Target, a transposase InsH N-terminal domain-containing protein from Pseudomonadota: MLSLFADQERKAKLDSLGDPLTLLNKHVDFAALAVEIDRWAPRPSRAKGGRSPYPTELMTRLLILQHLFNLSDEQMEYQLLDRMSFQRFAGLKHAGRVPDRNTICVFRERLLQANVEHQIFAEVHRQLQ

Starting minibinder, 63 residues: SDRKFSIEEIEEFAYPLDKEVRFESFARPLIKIVAKELNPDLTEEEAQAIAERVLERIREARQ

Here is the predicted structure of the unmutated complex.
Amino acid sequence: MLSLFADQERKAKLDSLGDPLTLLNKHVDFAALAVEIDRWAPRPSRAKGGRSPYPTELMTRLLILQHLFNLSDEQMEYQLLDRMSFQRFAGLKHAGRVPDRNTICVFRERLLQANVEHQIFAEVHRQLQ
Amino acid sequence: SDRKFSIEEIEEFAYPLDKEVRFESFARPLIKIVAKELNPDLTEEEAQAIAERVLERIREARQ
Repeated sequence: MLSLFADQERKAKLDSLGDPLTLLNKHVDFAALAVEIDRWAPRPSRAKGGRSPYPTELMTRLLILQHLFNLSDEQMEYQLLDRMSFQRFAGLKHAGRVPDRNTICVFRERLLQANVEHQIFAEVHRQLQ
Repeated sequence: SDRKFSIEEIEEFAYPLDKEVRFESFARPLIKIVAKELNPDLTEEEAQAIAERVLERIREARQ
């Protein structure tokens, strides 16, 4: 009896750790990081063609996924549609609209032009320590 | 809550979680987090050693 409950407790602890994305979400303050990103690389003006409908936090989470798994923009779009764990991590609605490869590319180019990608990854790494 | 997870148990749990992760700089801290959660008495050196062994297994599996 006690041995069975101990095994159940160990299994429950393992299950509570979840996958690496759950751990990232628990340990990294992506909302705060998104605020810093908007300061470092201001959003384009509301002028035609400049503003994404997606929050900076969501797009930042996608950037992290893309680098974590070394995905092209096309692969990222496909994986977003195909993998529930990616959708959950990003906060996307089930079976809903996902950012396409062009949206991802535009966001990355905004960060590249501001030269802040290194700062984003360094901050994530620091928060994981 | 009774007995702590052994180093071998931690390694066997952490390996499947991280084998798809391509950047070791992100995988390493994630493995260390898992190790410390499963055995809070680990020293930093022990947690680091666990992470490096898991990463080596991942590298070997990709060869």

The site was largely helical. It took in a charged stretch near the target's N-terminus (E9, R10, K13), a mostly nonpolar run from L14 to H27, a patch from I64 to N70, and the C-terminal region around F121 to L128. Below, target residues are labelled as such, and all others belong to the binder. All structures and outcomes were computed, not measured, with each effect judged by comparing predicted interfaces. Each variant was built on the current lead, initially the starting design, and compared with it.

The R22->H, P29->Y mutant honestly looked like a step backward in predicted binding. In the lead, loop residue R22 made a backbone hydrogen bond to target L68 and lay against target F69 and N70, while P29 in helix 2 rested on target L128. The variant could not be placed reliably on the target. Either new ring may have fitted poorly, but the two effects could not be separated.

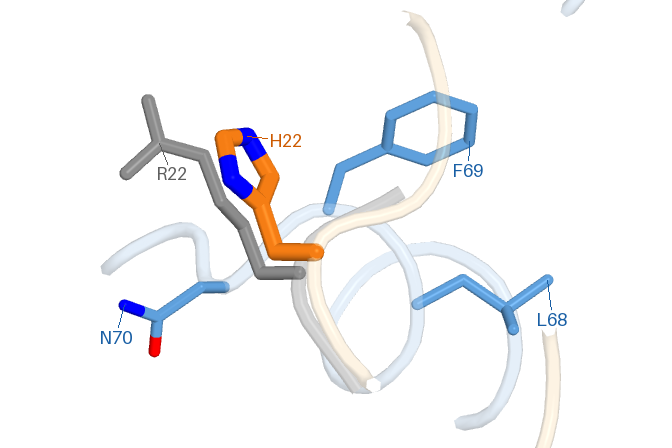
R22->H near target L68, F69 and N70, with the old side chain in gray, the new one in orange and target residues in blue. Throughout, dashed lines are the polar contacts of just the one model drawn; the text goes by what most predictions agree on, which may be fewer bonds.

For the F5->W, E9->Y variant, predicted affinity declined. F5, in the N-terminal loop, had covered target R10 and L14, and E9 in helix 1 had formed a salt bridge with target R10. No dependable binding mode emerged. Tryptophan needs more room than phenylalanine and tyrosine lacks the negative charge, so either mutation could have contributed.

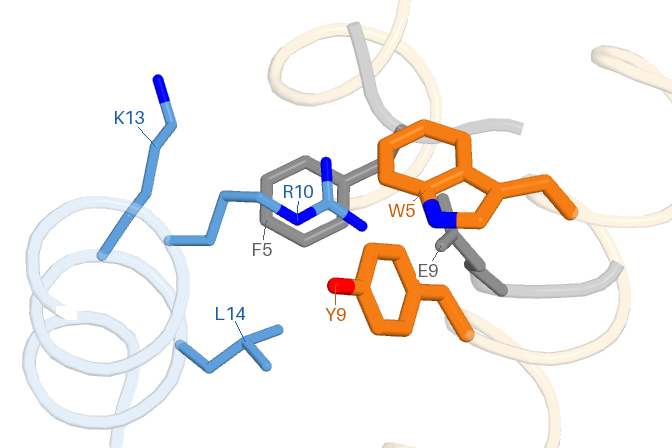
F5->W and E9->Y laid onto the lead's pose, with target R10, K13 and L14.

The entry for E9->W alone was a predicted loss of affinity. The variant's placement was again uncertain, but this time a single position was responsible. The likeliest reading was that a bulky, neutral indole made a poor substitute for a carboxylate beside target R10.

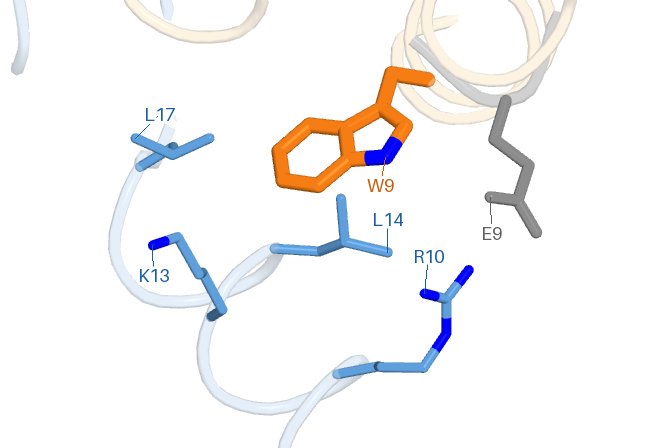
E9->W overlaid on the lead's pose, with target R10, K13, L14 and L17.

Modelled binding strength for L17->M seemed level with the current lead, and the mutation was not kept. This helix 1 residue touched target P20 as leucine and target G18 as methionine. One nonpolar side chain had replaced another of similar size, apparently in an even trade of contacts.

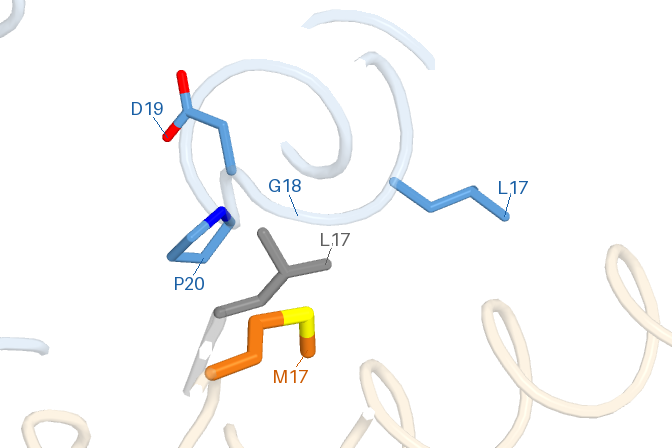
Binder L17->M beside target L17, G18, D19 and P20.

The D2->Q, E9->N mutant looked like a setback in the prediction. Loop residue D2 had no consistent partner on the target, whereas E9 had its salt bridge to target R10, which a shorter, neutral asparagine cannot form. The variant gave no trustworthy structure. All three replacements of E9 had now fared worse, which suggested the acid was useful, although a cost from D2->Q could not be excluded.

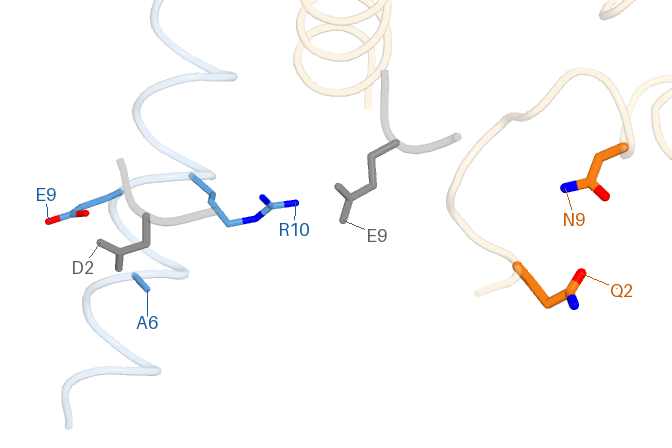
D2->Q and E9->N on the lead's pose, with target A6, E9 and R10.

For the S25->G variant, computed affinity improved, and it became the current lead. Position 25 in helix 2 only grazed target H125, before and after. The gains appeared elsewhere: F23 added a backbone hydrogen bond to target L68, next to the one from R22, and V34 met target L17. Removing the serine side chain may have let the preceding loop settle more closely against the target.

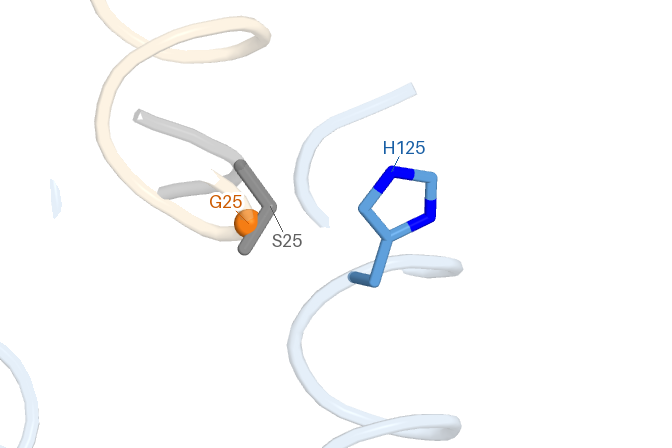
S25->G next to target H125.

Next came L38->E, with a large predicted loss of affinity. In the lead, L38 in helix 2 sat against target L17; the variant had no reliable docked arrangement. A carboxylate is costly to strip of water and gains little from a leucine neighbour, which probably explained the drop.

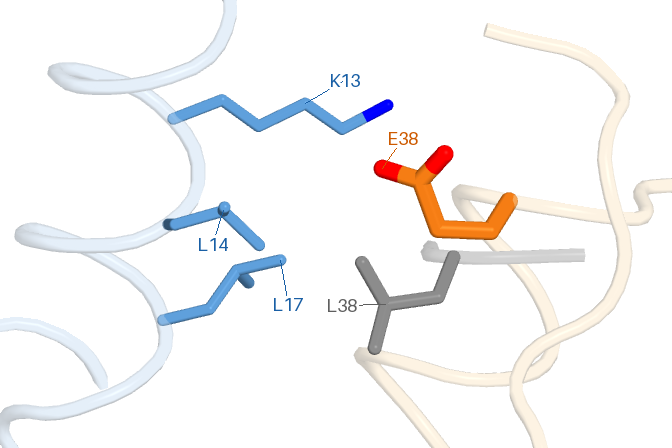
L38->E superposed on the lead's pose, with target K13, L14 and L17.

Predicted binding for E37->Y seemed far weaker than for the current lead. E37, the adjacent helix 2 residue, also leaned on target L17, and the tyrosine's contacts could not be established. The ring may have been too bulky, or the acid may have suited the nearby target lysines. Having a nonpolar partner was evidently no guarantee that an aromatic residue would fit.

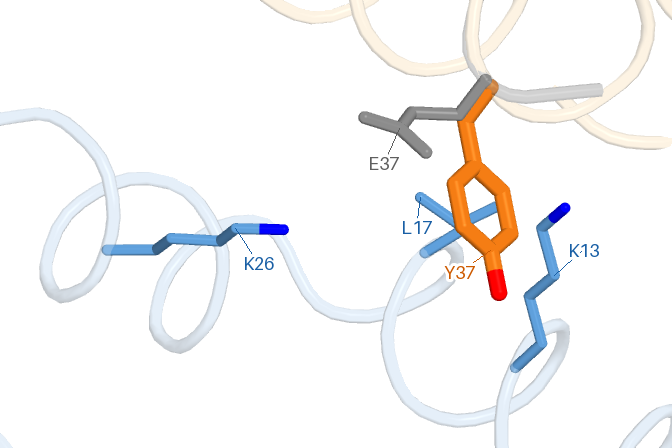
E37->Y laid onto the lead's pose, with target K13, L17 and K26.

Frankly, the I33->W mutant looked like a long step backward in modelled binding. I33 in helix 2 had contacted both target H27 and target L128, bridging two parts of the site. With tryptophan the complex was no longer predicted with confidence, plausibly because the space that held a compact, branched side chain could not take an indole.

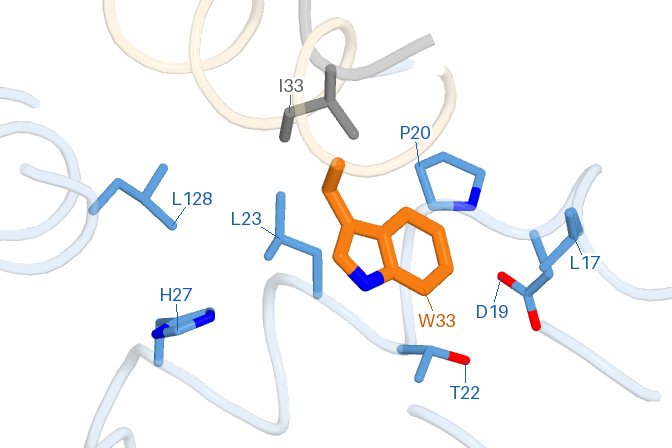
I33->W with target residues including L23, H27 and L128.

For the L30->R, L38->V variant, expected affinity fell steeply. Both helix 2 leucines had met leucines on the target, L30 at target L23 and L38 at target L17. No convincing pose remained. Arginine would bring charge onto a nonpolar surface and valine would shorten the reach of position 38, and either could have done the damage.

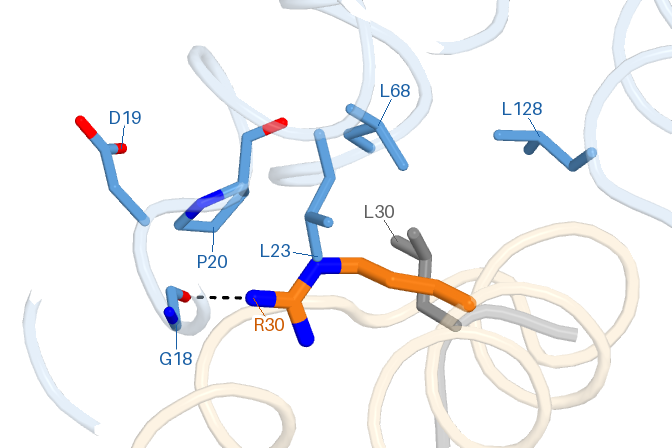
L30->R with target residues including P20, L23, L68 and L128.

The entry for R3->D with E20->I showed a predicted loss of affinity. In the N-terminal loop, R3 had been near the like-charged target R10, but D3 was near the like-charged target E9. Loop residue I20 kept the contact with target F69 and added target P20, while giving up the salt bridge from E20 to target R83. Elsewhere, L17 left target G18, L38 regained target K13 and L14, and E9 recovered its bridge to target R10, which the S25->G lead lacked. The lost bridge or the new repulsion may have outweighed those gains.

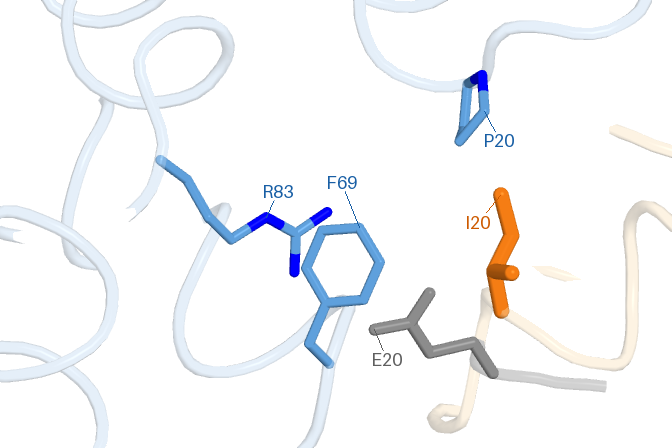
E20->I among target P20, F69 and R83.

Computed binding strength for F26->L seemed lower than for the current lead. The F26 ring in helix 2 had spanned target I64, L68, F121 and V124; leucine reached only target V124. The binder also shifted. E20 lost target F69 and R83 and L17 lost target G18, while F13 picked up target D19 and P20 and E9 paired with target R10. The larger ring appeared to fill this pocket and help set the binder's orientation.

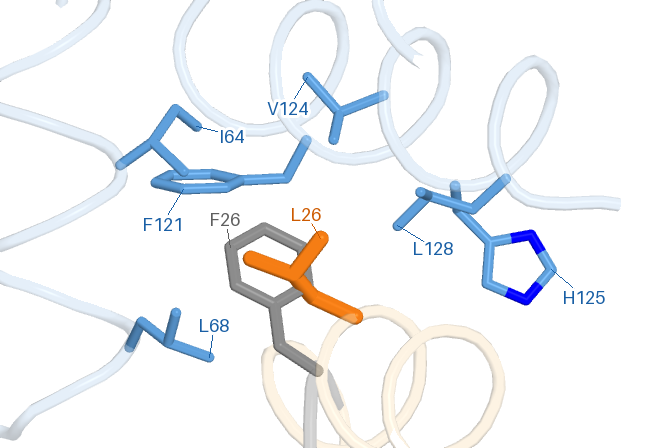
F26->L with target I64, L68, F121, V124, H125 and L128.

The R3->E, L17->M mutant looked like an improvement in predicted binding, and both mutations were carried forward. E3 only brushed target R10, but the close pairing of positive charges was gone. M17 kept target G18 and added target P20. E9 regained its salt bridge to target R10 and L38 reached target K13 and L14, though V34 left target L17. Since L17->M alone had been neutral earlier, charge relief was the more likely cause, but R3->E was not tested by itself.

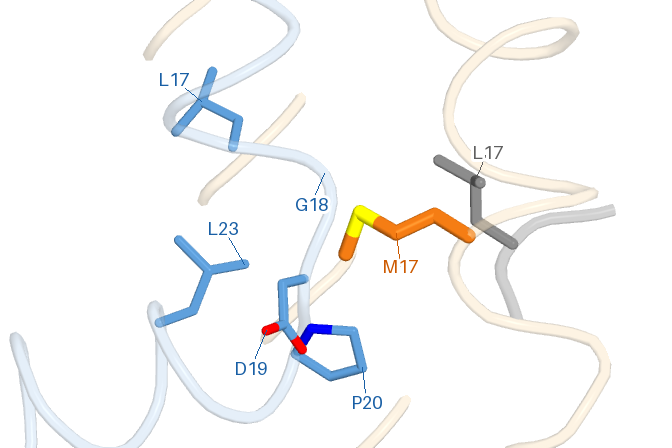
Binder L17->M with target L17, G18, D19, P20 and L23.

For the F13->V, I33->M variant, modelled affinity dropped sharply. In helix 1, V13 held on to target L14 and L17 but lost target G18. M33 kept target H27 and L128 and added target L23. F5 gained target K13 and F26 gained target H125, yet F23 lost its backbone hydrogen bond to target L68. That bond may have mattered, but the contacts did not readily explain so large a fall.

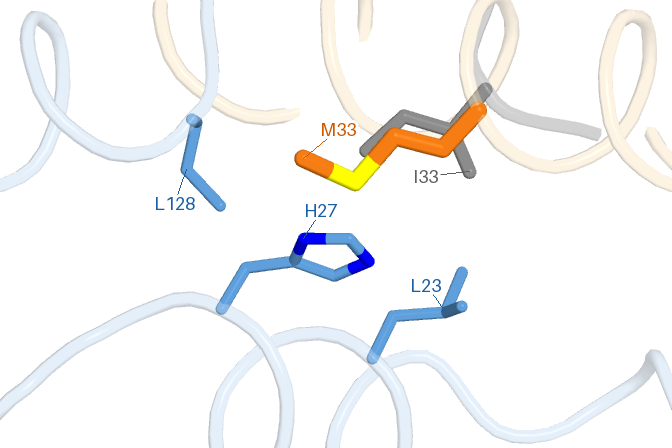
I33->M beside target L23, H27 and L128.

For D18->F, the predicted outcome was a large gain of affinity, making this the current lead. D18 in helix 1 had made no lasting contact, whereas F18 lay against target P20. M17 also gained target D19, and F26 gained target H125. Aromatic rings pack well against proline, so the mutation probably turned an idle charge into useful nonpolar contact.

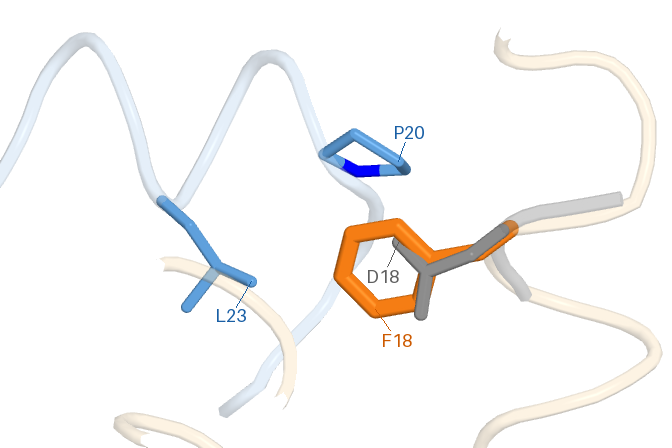
D18->F near target P20 and L23.

Expected binding strength for F18->G with E37->Q seemed below that of the current lead. Glycine gave up the contact with target P20, while Q37 touched target L17 just as E37 had. M17 lost target D19 and L23, and the bridge from E9 to target R10 disappeared. The contacts pointed toward the missing ring, and glycine can also loosen a helix, but neutralising E37 may have played a part.

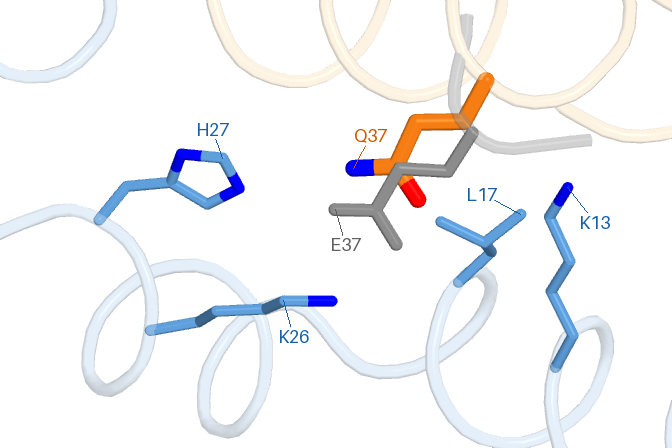
E37->Q with target K13, L17, K26 and H27.

Honestly, the M17->L reversion looked like a wash in the prediction, so M17 stayed. Methionine touched target L17, D19, P20 and L23, and leucine kept only target D19 and P20. The extra reach apparently counted for little, which supported the idea that R3->E had driven the earlier paired gain.

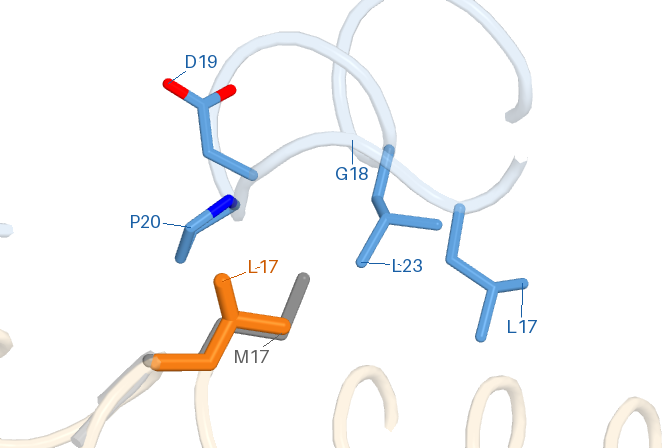
Binder M17->L beside target L17, G18, D19, P20 and L23.

For the F13->P variant, predicted affinity held steady, and the lead was unchanged. P13 kept target L14 but lost target L17, and M17 slipped away from target D19 and L23. The contacts did not explain this tolerance, particularly for a proline in a helix. The ring at position 13 seemed dispensable here, which cast suspicion on I33->M in the earlier pair without proving it responsible.

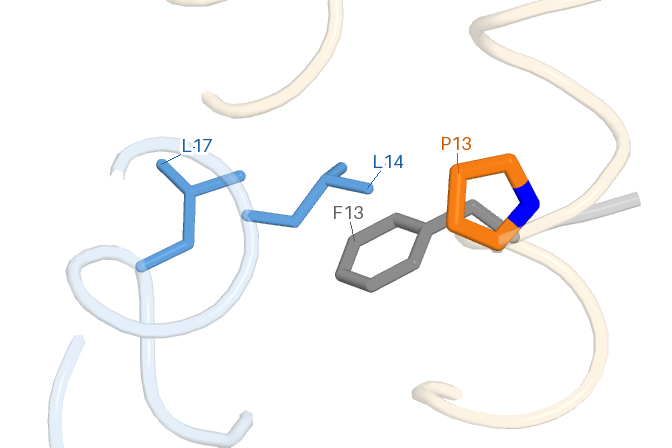
F13->P next to target L14 and L17.

The entry for R22->A showed no predicted change in affinity, and R22 was retained. Alanine lost the contact with target N70 but preserved both the contact with target F69 and the backbone hydrogen bond to target L68. This loop position therefore seemed to work mainly through its backbone, with little need for the long, charged side chain.

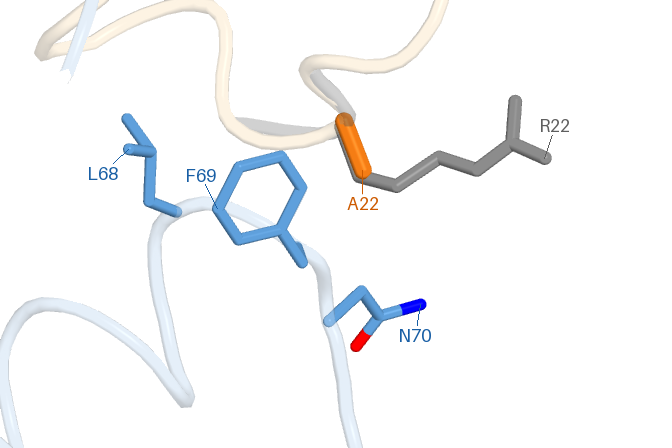
R22->A with target L68, F69 and N70.

The best design overall was the D18->F variant, which also carried R3->E, L17->M and S25->G. Its interface was modelled with confidence, and it was predicted to bind far better than the starting design.

Final sequence: SDEKFSIEEIEEFAYPMFKEVRFEGFARPLIKIVAKELNPDLTEEEAQAIAERVLERIREARQ

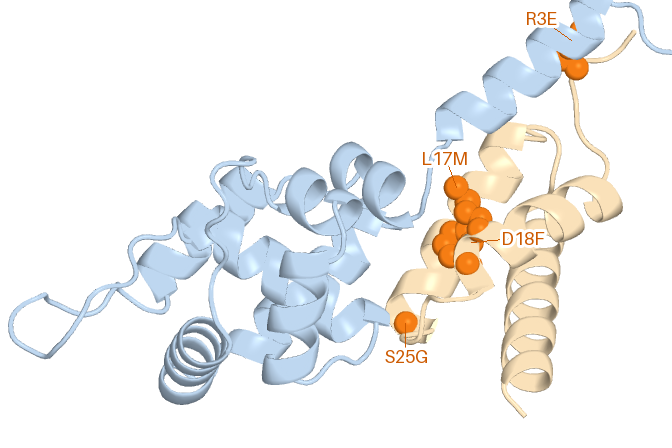
The final complex, with the target in pale blue, the binder in pale orange and side chains that differ from the start as orange spheres.

The predictions favored a binder that covered the target's nonpolar surface with well-fitted side chains from two helices. The clearest preferences were for phenylalanine at position 18, against target P20, and at position 26, among target I64, L68, F121 and V124. Along helix 2 they favored keeping the aliphatic L30, I33 and L38, facing target L23, H27 and L17 respectively, although L30 was only tested in a pair. Between the helices, the backbone of residues 22 and 23 hydrogen-bonded to target L68, apparently helped by glycine at 25. Near target R10, glutamate at 9 was preferred, and probably glutamate over arginine at 3, even though E3 ended up close to target E9.

Positions 13, 17 and 22 each tolerated a substitution that shed contacts. The changes to avoid, by these predictions, were charge on the nonpolar face of helix 2, large aromatic rings at 9, 33 or 37, and smaller side chains in place of the rings at 18 and 26.